The target is a peptidyl-tRNA hydrolase from Protostomia.

Target sequence: MSLVQYVVVRGDLNWPVGALIAQGCHSCVSAIVSNLSDEKTREYINALDSMHKVVLKAENAEQLSELSKVLTENEIPFYCWTEQPENIKTCLATVPREKSVLSKYFKQFKLFQ

Starting minibinder: GEPYLTERERALAAQVADRYRHVRELEGREAVEALLEEFIEAAGGDERRRRIFRRAREILRAE

A model of the two together, with the target as the first chain:
């Protein structure tokens, strides 16, 4: 019952907090909408009173790219947002899964504080 | 003259200006000028993106 999205936001941009929250929103919505055929995704969005996210910090765009490669290799769907007009990667969000399935891919990241 | 910006392009330029105003406060004017120049160069022939960045730079310089 503990489905979670893992969300990794760039911490090196020095953007206002609202702009960073928007990046998280972009990637989370995109990960969900791009994967509506996924059973766990449907379960997650049908339990609106209990949606959970883990929000972590990436130190640069390269960490997002490396994470994307690892998730692809392990068949974990995700969405890595590219923000316009800068055309830079800013945030990655996974599809919802049990924390035990996802957590091992994120050990290198700290909580976003 | 400089091309006119659409309403959406002006909104994006203001959004960009807001982001890099924050960066300016943390890293200084020279750093922001360099970042905006890099974004303009990376846009290449994409005139829409170049207009947006140039307008954002104009907004920040006027402050």
């Amino acid at each position: 019952m503990s489905l979670v999205q893992y969300v990794v936001v760039r911490g090196d941009l020095n953007w206002p907090v609202g702009a960073l929250i928007a990046q998280g929103c972009h990637s989370c919505v995109s990960a969900i909408v791009s994967n509506l055929s996924d059973e766990k995704t449907r379960e997650y969005i049908n339990a609106l009173d209990s949606m959970h996210k883990v929000v972590l910090k990436a130190e640069n765009a390269e960490q997002l790219s490396e994470l994307s490669k690892v998730l692809t290799e392990n068949e974990i769907p995700f969405y890595c947002w590219t923000e316009q007009p800068e055309n830079i990667k800013t945030c990655l969000a996974t599809v919802p899964r049990e924390k035990s399935v996802l957590s091992k891919y994120f050990k290198q990241f700290k909580l976003f504080q | 003259g400089e091309p006119y910006l659409t309403e959406r392009e002006r909104a994006l330029a203001a959004q960009v200006a807001d982001r890099y105003r924050h960066v300016r406060e943390l890293e200084g004017r020279e750093a922001v000028e360099a970042l905006l120049e890099e974004f303009i160069e990376a846009a290449g022939g994409d005139e829409r993106r170049r207009r947006i960045f140039r307008r954002a730079r104009e907004i920040l310089r006027a402050e």

All the structures and binding outcomes here are computed predictions, and none has been measured.

## Variant 1: A11L/L26Y

The A11L/L26Y variant is predicted to bind more tightly than the starting design. Both substitutions lie in the binder's first helix. Position 11 makes no lasting contact with the target as alanine or leucine, while Y26 rests against the target's loop residue N14, just as L26 does. The contacts do not explain the gain, and either substitution could be responsible. Both are carried forward into the parent sequence, the best design so far.

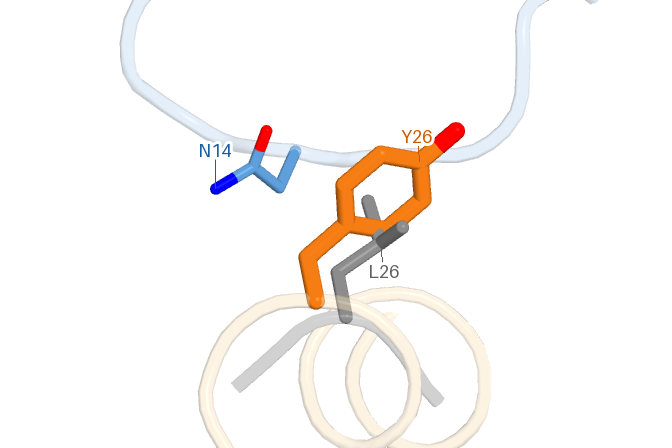
L26Y beside target N14, with the old side chain in gray, the new one in orange and the target in blue. Each close-up shows one of several predicted models, with close polar atoms joined by dashes; the description keeps to bonds found in a majority of the models.

## Variant 2: Y20F/F53Y

Y20F/F53Y ranks far lower than the parent sequence, and no reliable bound structure emerges. In the parent, Y20 on helix 1 lies against the target's W15 and E86 and forms hydrogen bonds there. Phenylalanine keeps the ring but lacks the hydroxyl. On helix 3, F53Y adds a hydroxyl to a ring that sits against target P85 and E86. Either a lost hydrogen bond or a poorly accommodated polar group could be the cause.

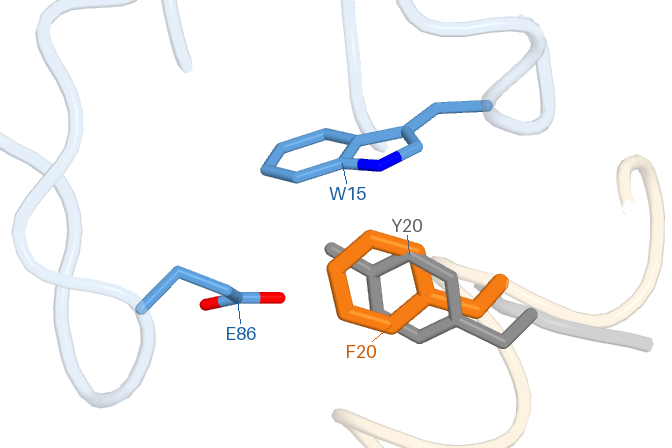
Y20F with target W15 and E86, the variant overlaid on the parent's pose.

## Variant 3: V23L/F53H

With V23L/F53H, the design is predicted to bind much more weakly, and its position on the target becomes uncertain. The binder's V23, in helix 1, normally touches target N14, and leucine is longer and branches differently. Histidine puts a smaller, more polar ring where F53 meets target P85 and E86. Both could disturb a close fit.

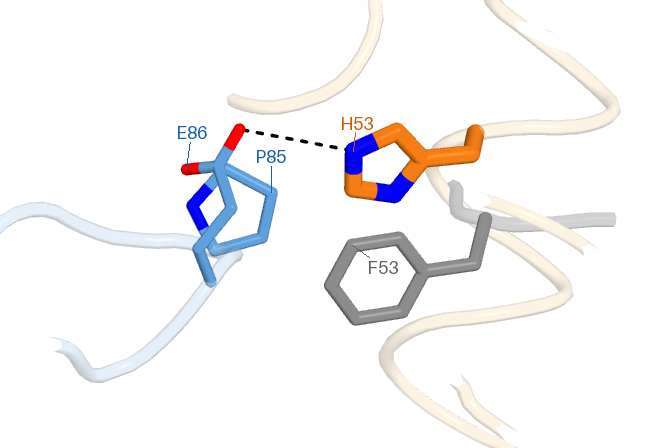
F53H near target P85 and E86.

## Variant 4: R19W/Y26D

R19W/Y26D ranks well below the parent sequence and yields no trustworthy pose. The parent's R19, on helix 1, forms salt bridges with the target's E83 and E86 and also lies against W15. Tryptophan is bulky and has no positive charge to offer the glutamates. Meanwhile, Y26D replaces the ring against target N14 with a short acid. The lost salt bridges are a plausible cause, though the effects cannot be separated.

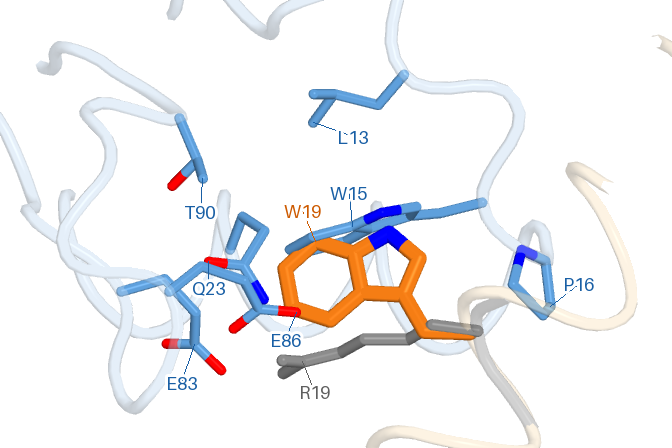
R19W overlaid on the parent's pose, among target residues including W15, E83 and E86.

## Variant 5: Q15S/V23I

The Q15S/V23I pair is predicted to bind far more weakly, with no dependable placement on the target. The binder's Q15, in helix 1, only grazes target E83, and isoleucine adds a single carbon to the valine against target N14. Space at position 23 may be tight, but the contacts offer little explanation for so large a drop.

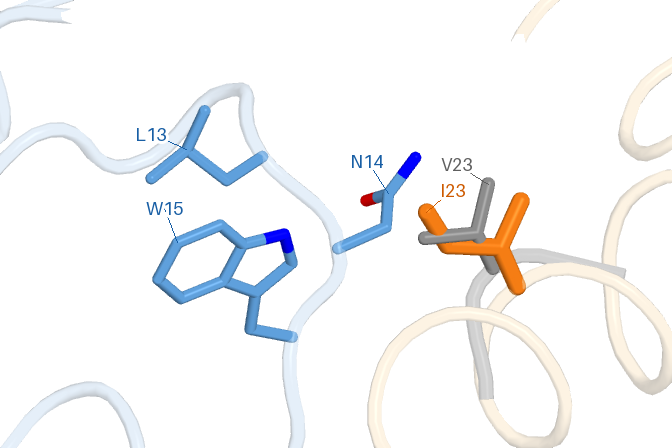
V23I alongside target L13, N14 and W15.

## Variant 6: Y20R/I52Q

Y20R/I52Q ranks much lower, and the model cannot settle on a complex. Arginine might in principle pair with target E86, but it gives up the aromatic ring that Y20 lays against that residue and W15. On helix 3, I52Q makes a nonpolar side chain polar, at a spot that only brushes target P85 in this parent. A charge that suits a neighbor evidently does not guarantee a good fit.

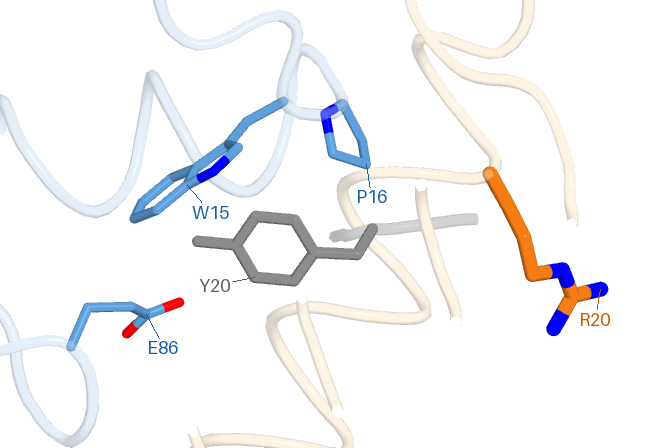
Y20R with target W15, P16 and E86, superimposed on the parent's pose.

## Variant 7: F53L

On its own, F53L is predicted to bind more tightly than the parent sequence. Phenylalanine touches both P85 and E86 of the target, whereas leucine touches only P85. Nearby on helix 3, the binder's R49 gains a contact with target N87. Leucine may keep a nonpolar surface against the proline while letting the helix settle a little differently. F53L joins the parent sequence.

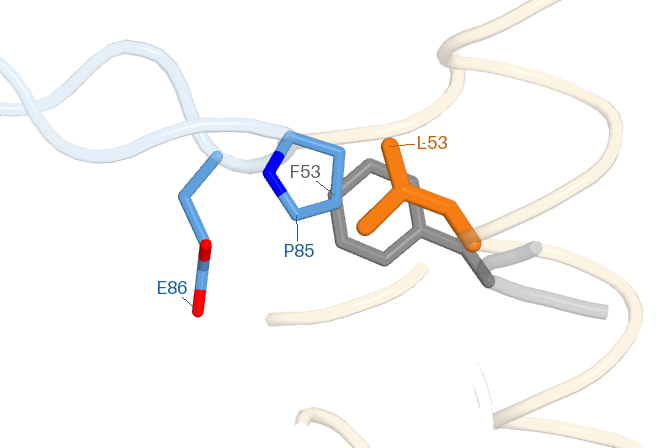
F53L next to target P85 and E86.

## Variant 8: H22S

H22S ranks about level with the parent sequence. The binder's H22, on helix 1, hydrogen-bonds to the backbone of target N14 and lies against W15 and P16. Serine keeps all of these contacts, which suggests that a small polar side chain can do the job without a ring. With nothing gained, the parent retains histidine.

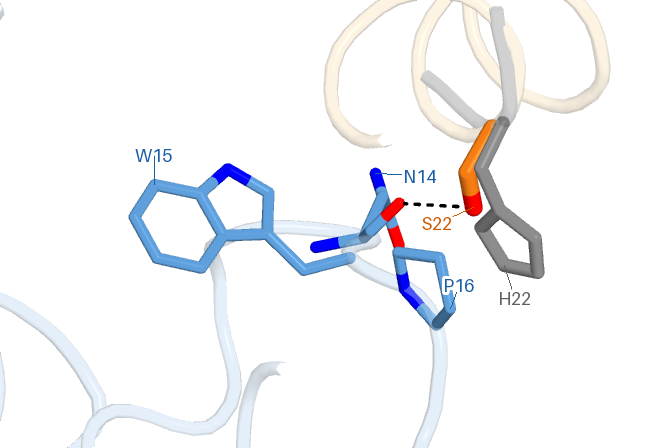
H22S against target N14, W15 and P16.

## Variant 9: H22P/R49L

For H22P/R49L, predicted binding is far weaker and no credible pose is found. Proline tends to disrupt a helix, and its side chain cannot supply the hydrogen bond that H22 makes to the target's N14 backbone. Leucine likewise cannot replace the bond from R49 to the backbone of target P85. The variant thus removes a polar anchor from each of two target loops, and either loss could matter.

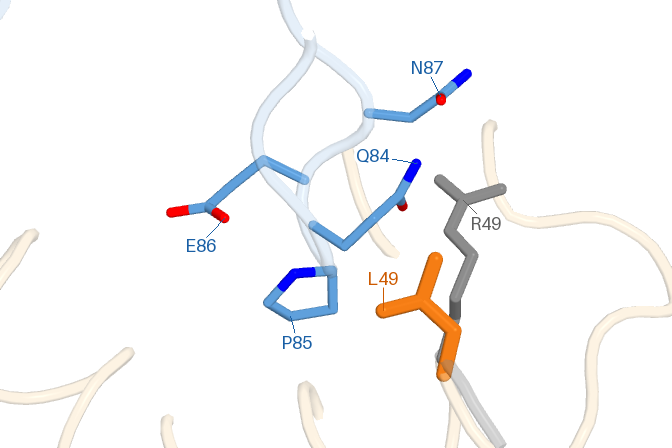
R49L near target Q84, P85, E86 and N87, overlaid on the parent's pose.

## Variant 10: R19I/E27F

R19I/E27F falls far below the parent sequence in rank, with no convincing bound arrangement. The parent's R19 reaches target W15 and A19 while pairing with E83 and E86. Isoleucine has neither that reach nor the charge. Further along helix 1, phenylalanine removes the group with which E27 hydrogen-bonds to target N14. Added hydrophobic surface seems a poor trade for these polar interactions.

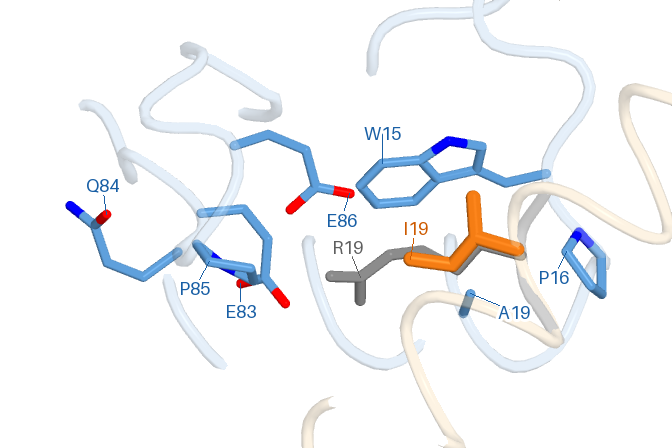
R19I superimposed on the parent's pose, with target residues including W15, A19, E83 and E86.

## Variant 11: R19P/E27M

The design carrying R19P/E27M is also predicted to bind much more weakly, and it cannot be placed reliably. Proline removes the binder's salt bridges to target E83 and E86 and may kink helix 1. Methionine is flexible like glutamate, but it is a poor hydrogen-bond partner for target N14. The blame may lie with either position or both.

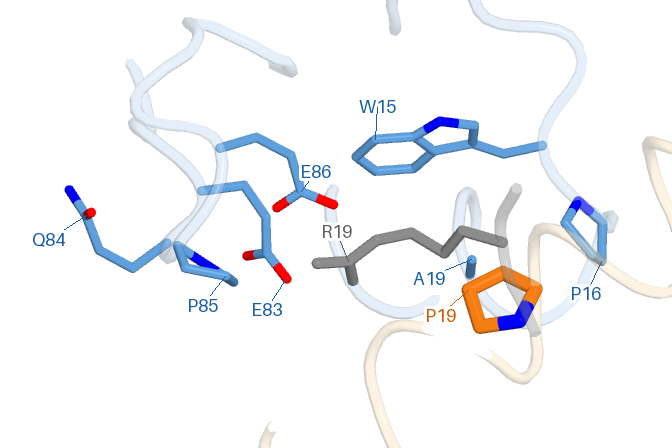
R19P amid target residues including W15, E83 and E86.

## Variant 12: H22S/V23Q

H22S/V23Q ranks far lower than the parent sequence. The binder's S22 now only skims target N14, without the backbone hydrogen bond or the contacts with W15 and P16. Q23 makes just glancing contact with target L13 and N14. Since H22S alone is tolerated in this same parent, the result points to V23Q, by itself or in combination with serine. The longer, polar glutamine may keep helix 1 from seating against the loop.

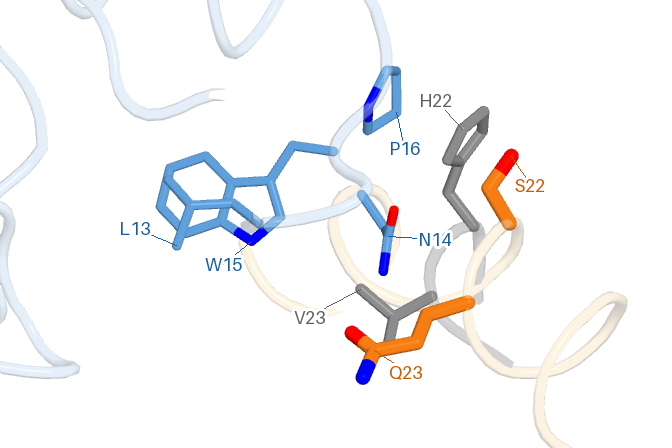
H22S and V23Q facing target L13, N14, W15 and P16.

## Variant 13: T6S

T6S leaves predicted binding essentially unchanged. Position 6 sits in a loop near the binder's N-terminus, and neither threonine nor serine has a persistent contact with the target. Removing a methyl group here appears to matter little, and the parent sequence keeps T6.

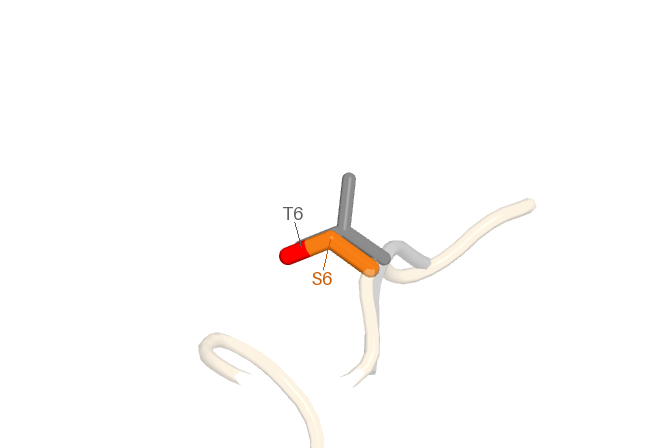
T6S, with no target residue close enough to be drawn.

## Variant 14: Y20R/V23F

Combining Y20R with V23F gives a much lower rank and no reliable complex. The binder again loses the tyrosine that lies against target W15 and hydrogen-bonds to E86. About one helical turn away, a large ring replaces the compact valine against target N14. Crowding is a reasonable guess, although the loss of Y20 could be enough.

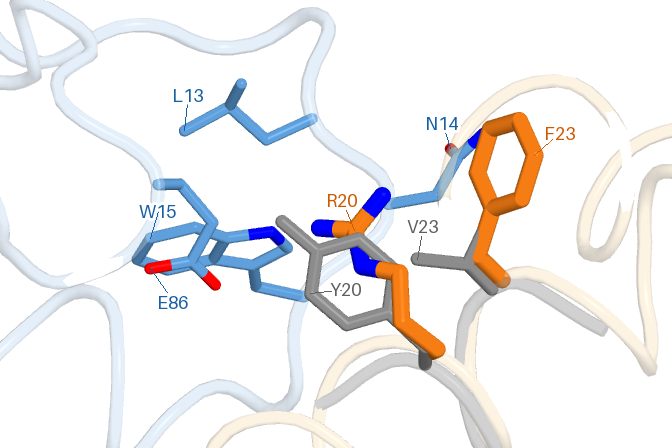
Y20R and V23F with target L13, N14, W15 and E86.

## Variant 15: R19K/I52V

R19K/I52V is predicted to bind about as tightly as the parent sequence. Lysine preserves the salt bridges to target E83 and E86 and the contacts with W15 and A19, though it no longer packs against E83. V52 touches target P85 as I52 does. Set beside the other variants at position 19, this suggests that a long, positively charged side chain matters more than arginine specifically. Neither substitution is carried forward.

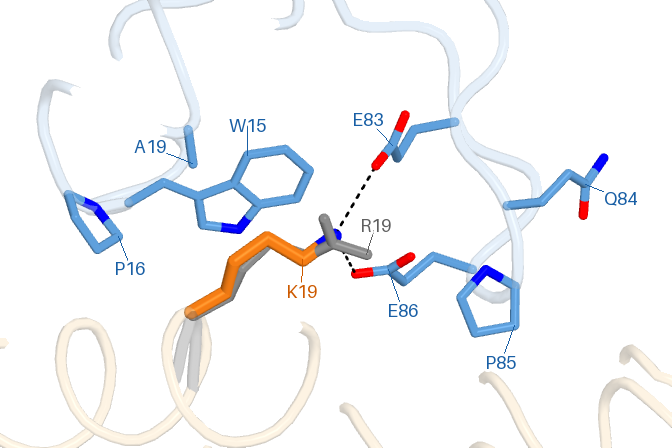
R19K with target residues including W15, A19, E83 and E86.

## Variant 16: R49Q

The single substitution R49Q is predicted to bind more weakly. The binder's arginine hydrogen-bonds to the backbone of target P85 and lies against both P85 and N87. Glutamine still touches P85, but it bonds to Q84 instead and loses N87. The new bond apparently does not make up for arginine's reach or charge, so R49 stays.

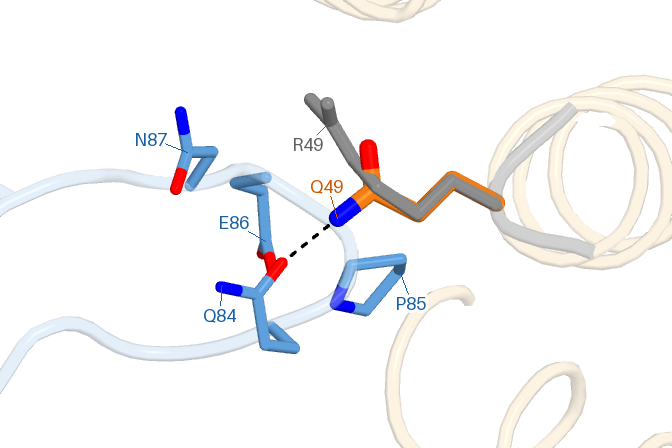
R49Q beside target Q84, P85, E86 and N87.

## Variant 17: Y26I/L35K

Y26I/L35K ranks higher than the parent sequence. The binder's I26 rests on target N14, as tyrosine and leucine do, so this contact does not require a ring. Position 35, in helix 2, has no sustained contact with the target as either leucine or lysine. The contacts leave the improvement unexplained, and neither substitution can claim it alone. Both enter the parent sequence.

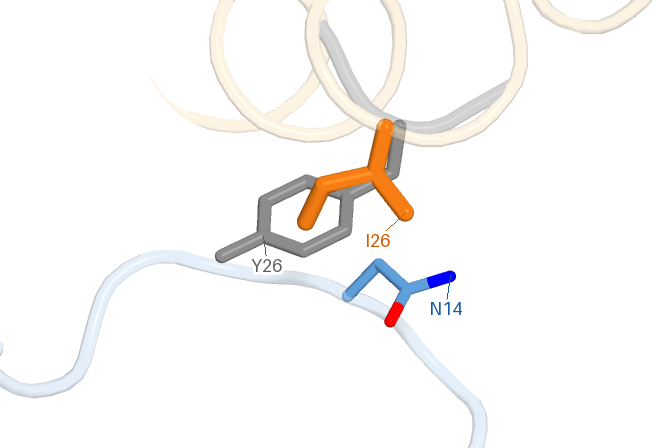
Y26I against target N14.

## Variant 18: R19G/L53I

R19G/L53I is predicted to bind far more weakly, with no well-defined pose. In this parent, R19 hydrogen-bonds to the backbone of target Q84 in addition to touching W15 and pairing with E83 and E86. Glycine gives up that whole side chain and tends to destabilize helices. L53I shifts the branch point of the side chain against target P85. Losing R19 is the likelier cause, but isoleucine is not tested alone.

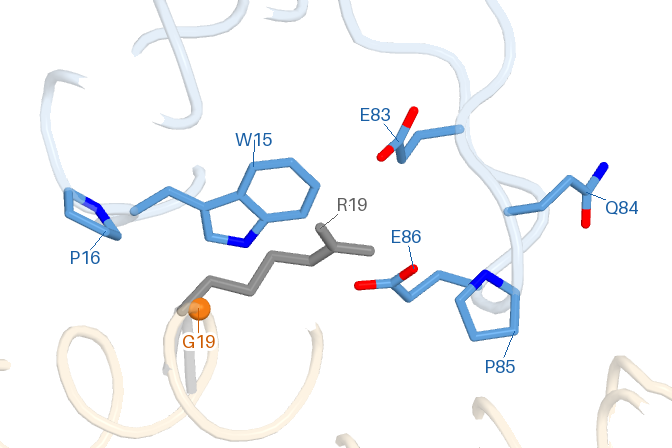
R19G overlaid on the parent's pose, with target residues including W15, E83, Q84 and E86.

## The best design

Variant 17 is the best overall. It differs from the start by A11L/L26I/L35K/F53L, ranks far higher and has a confidently predicted interface.

Final sequence: GEPYLTERERLLAAQVADRYRHVREIEGREAVEAKLEEFIEAAGGDERRRRILRRAREILRAE

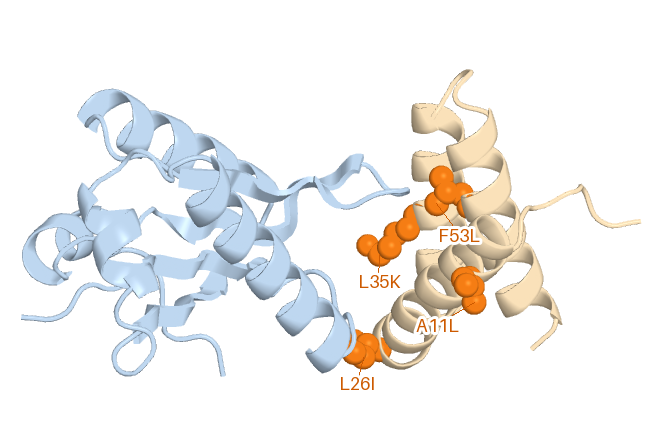
The final complex, with the target in pale blue, the binder in pale orange and side chains that differ from the start as orange spheres.

## What this target wants from a binder

The modelled site has two parts: the target's loop from L13 to P16, and the stretch from E83 to I88. The binder's positions 19 and 20 span both. The predictions favor a long, positive side chain at 19, arginine or lysine, to pair with target E83 and E86. They also favor keeping Y20, which offers a ring to target W15 and a hydrogen bond to E86.

Around target N14, the favored binder has a hydrogen-bonding histidine or serine at 22, a compact valine at 23 and glutamate at 27. Position 26 accepts leucine, tyrosine or isoleucine, with isoleucine in the best design.

Target P85 is met by nonpolar binder side chains: V16, isoleucine or valine at 52, and leucine in preference to phenylalanine at 53. Binder F39 lies against target E86 and I88, although neither it nor V16 is varied here. At 49, arginine is favored over glutamine, probably because it reaches both the P85 backbone and N87.

The predictions argue against removing the charge at 19, replacing Y20, enlarging V23, putting proline in helix 1, or trading the hydrogen bonds at 27 and 49 for hydrophobic bulk. Most of these warnings come from paired substitutions, so they are less certain for any one position than the single-substitution results for F53L and R49Q.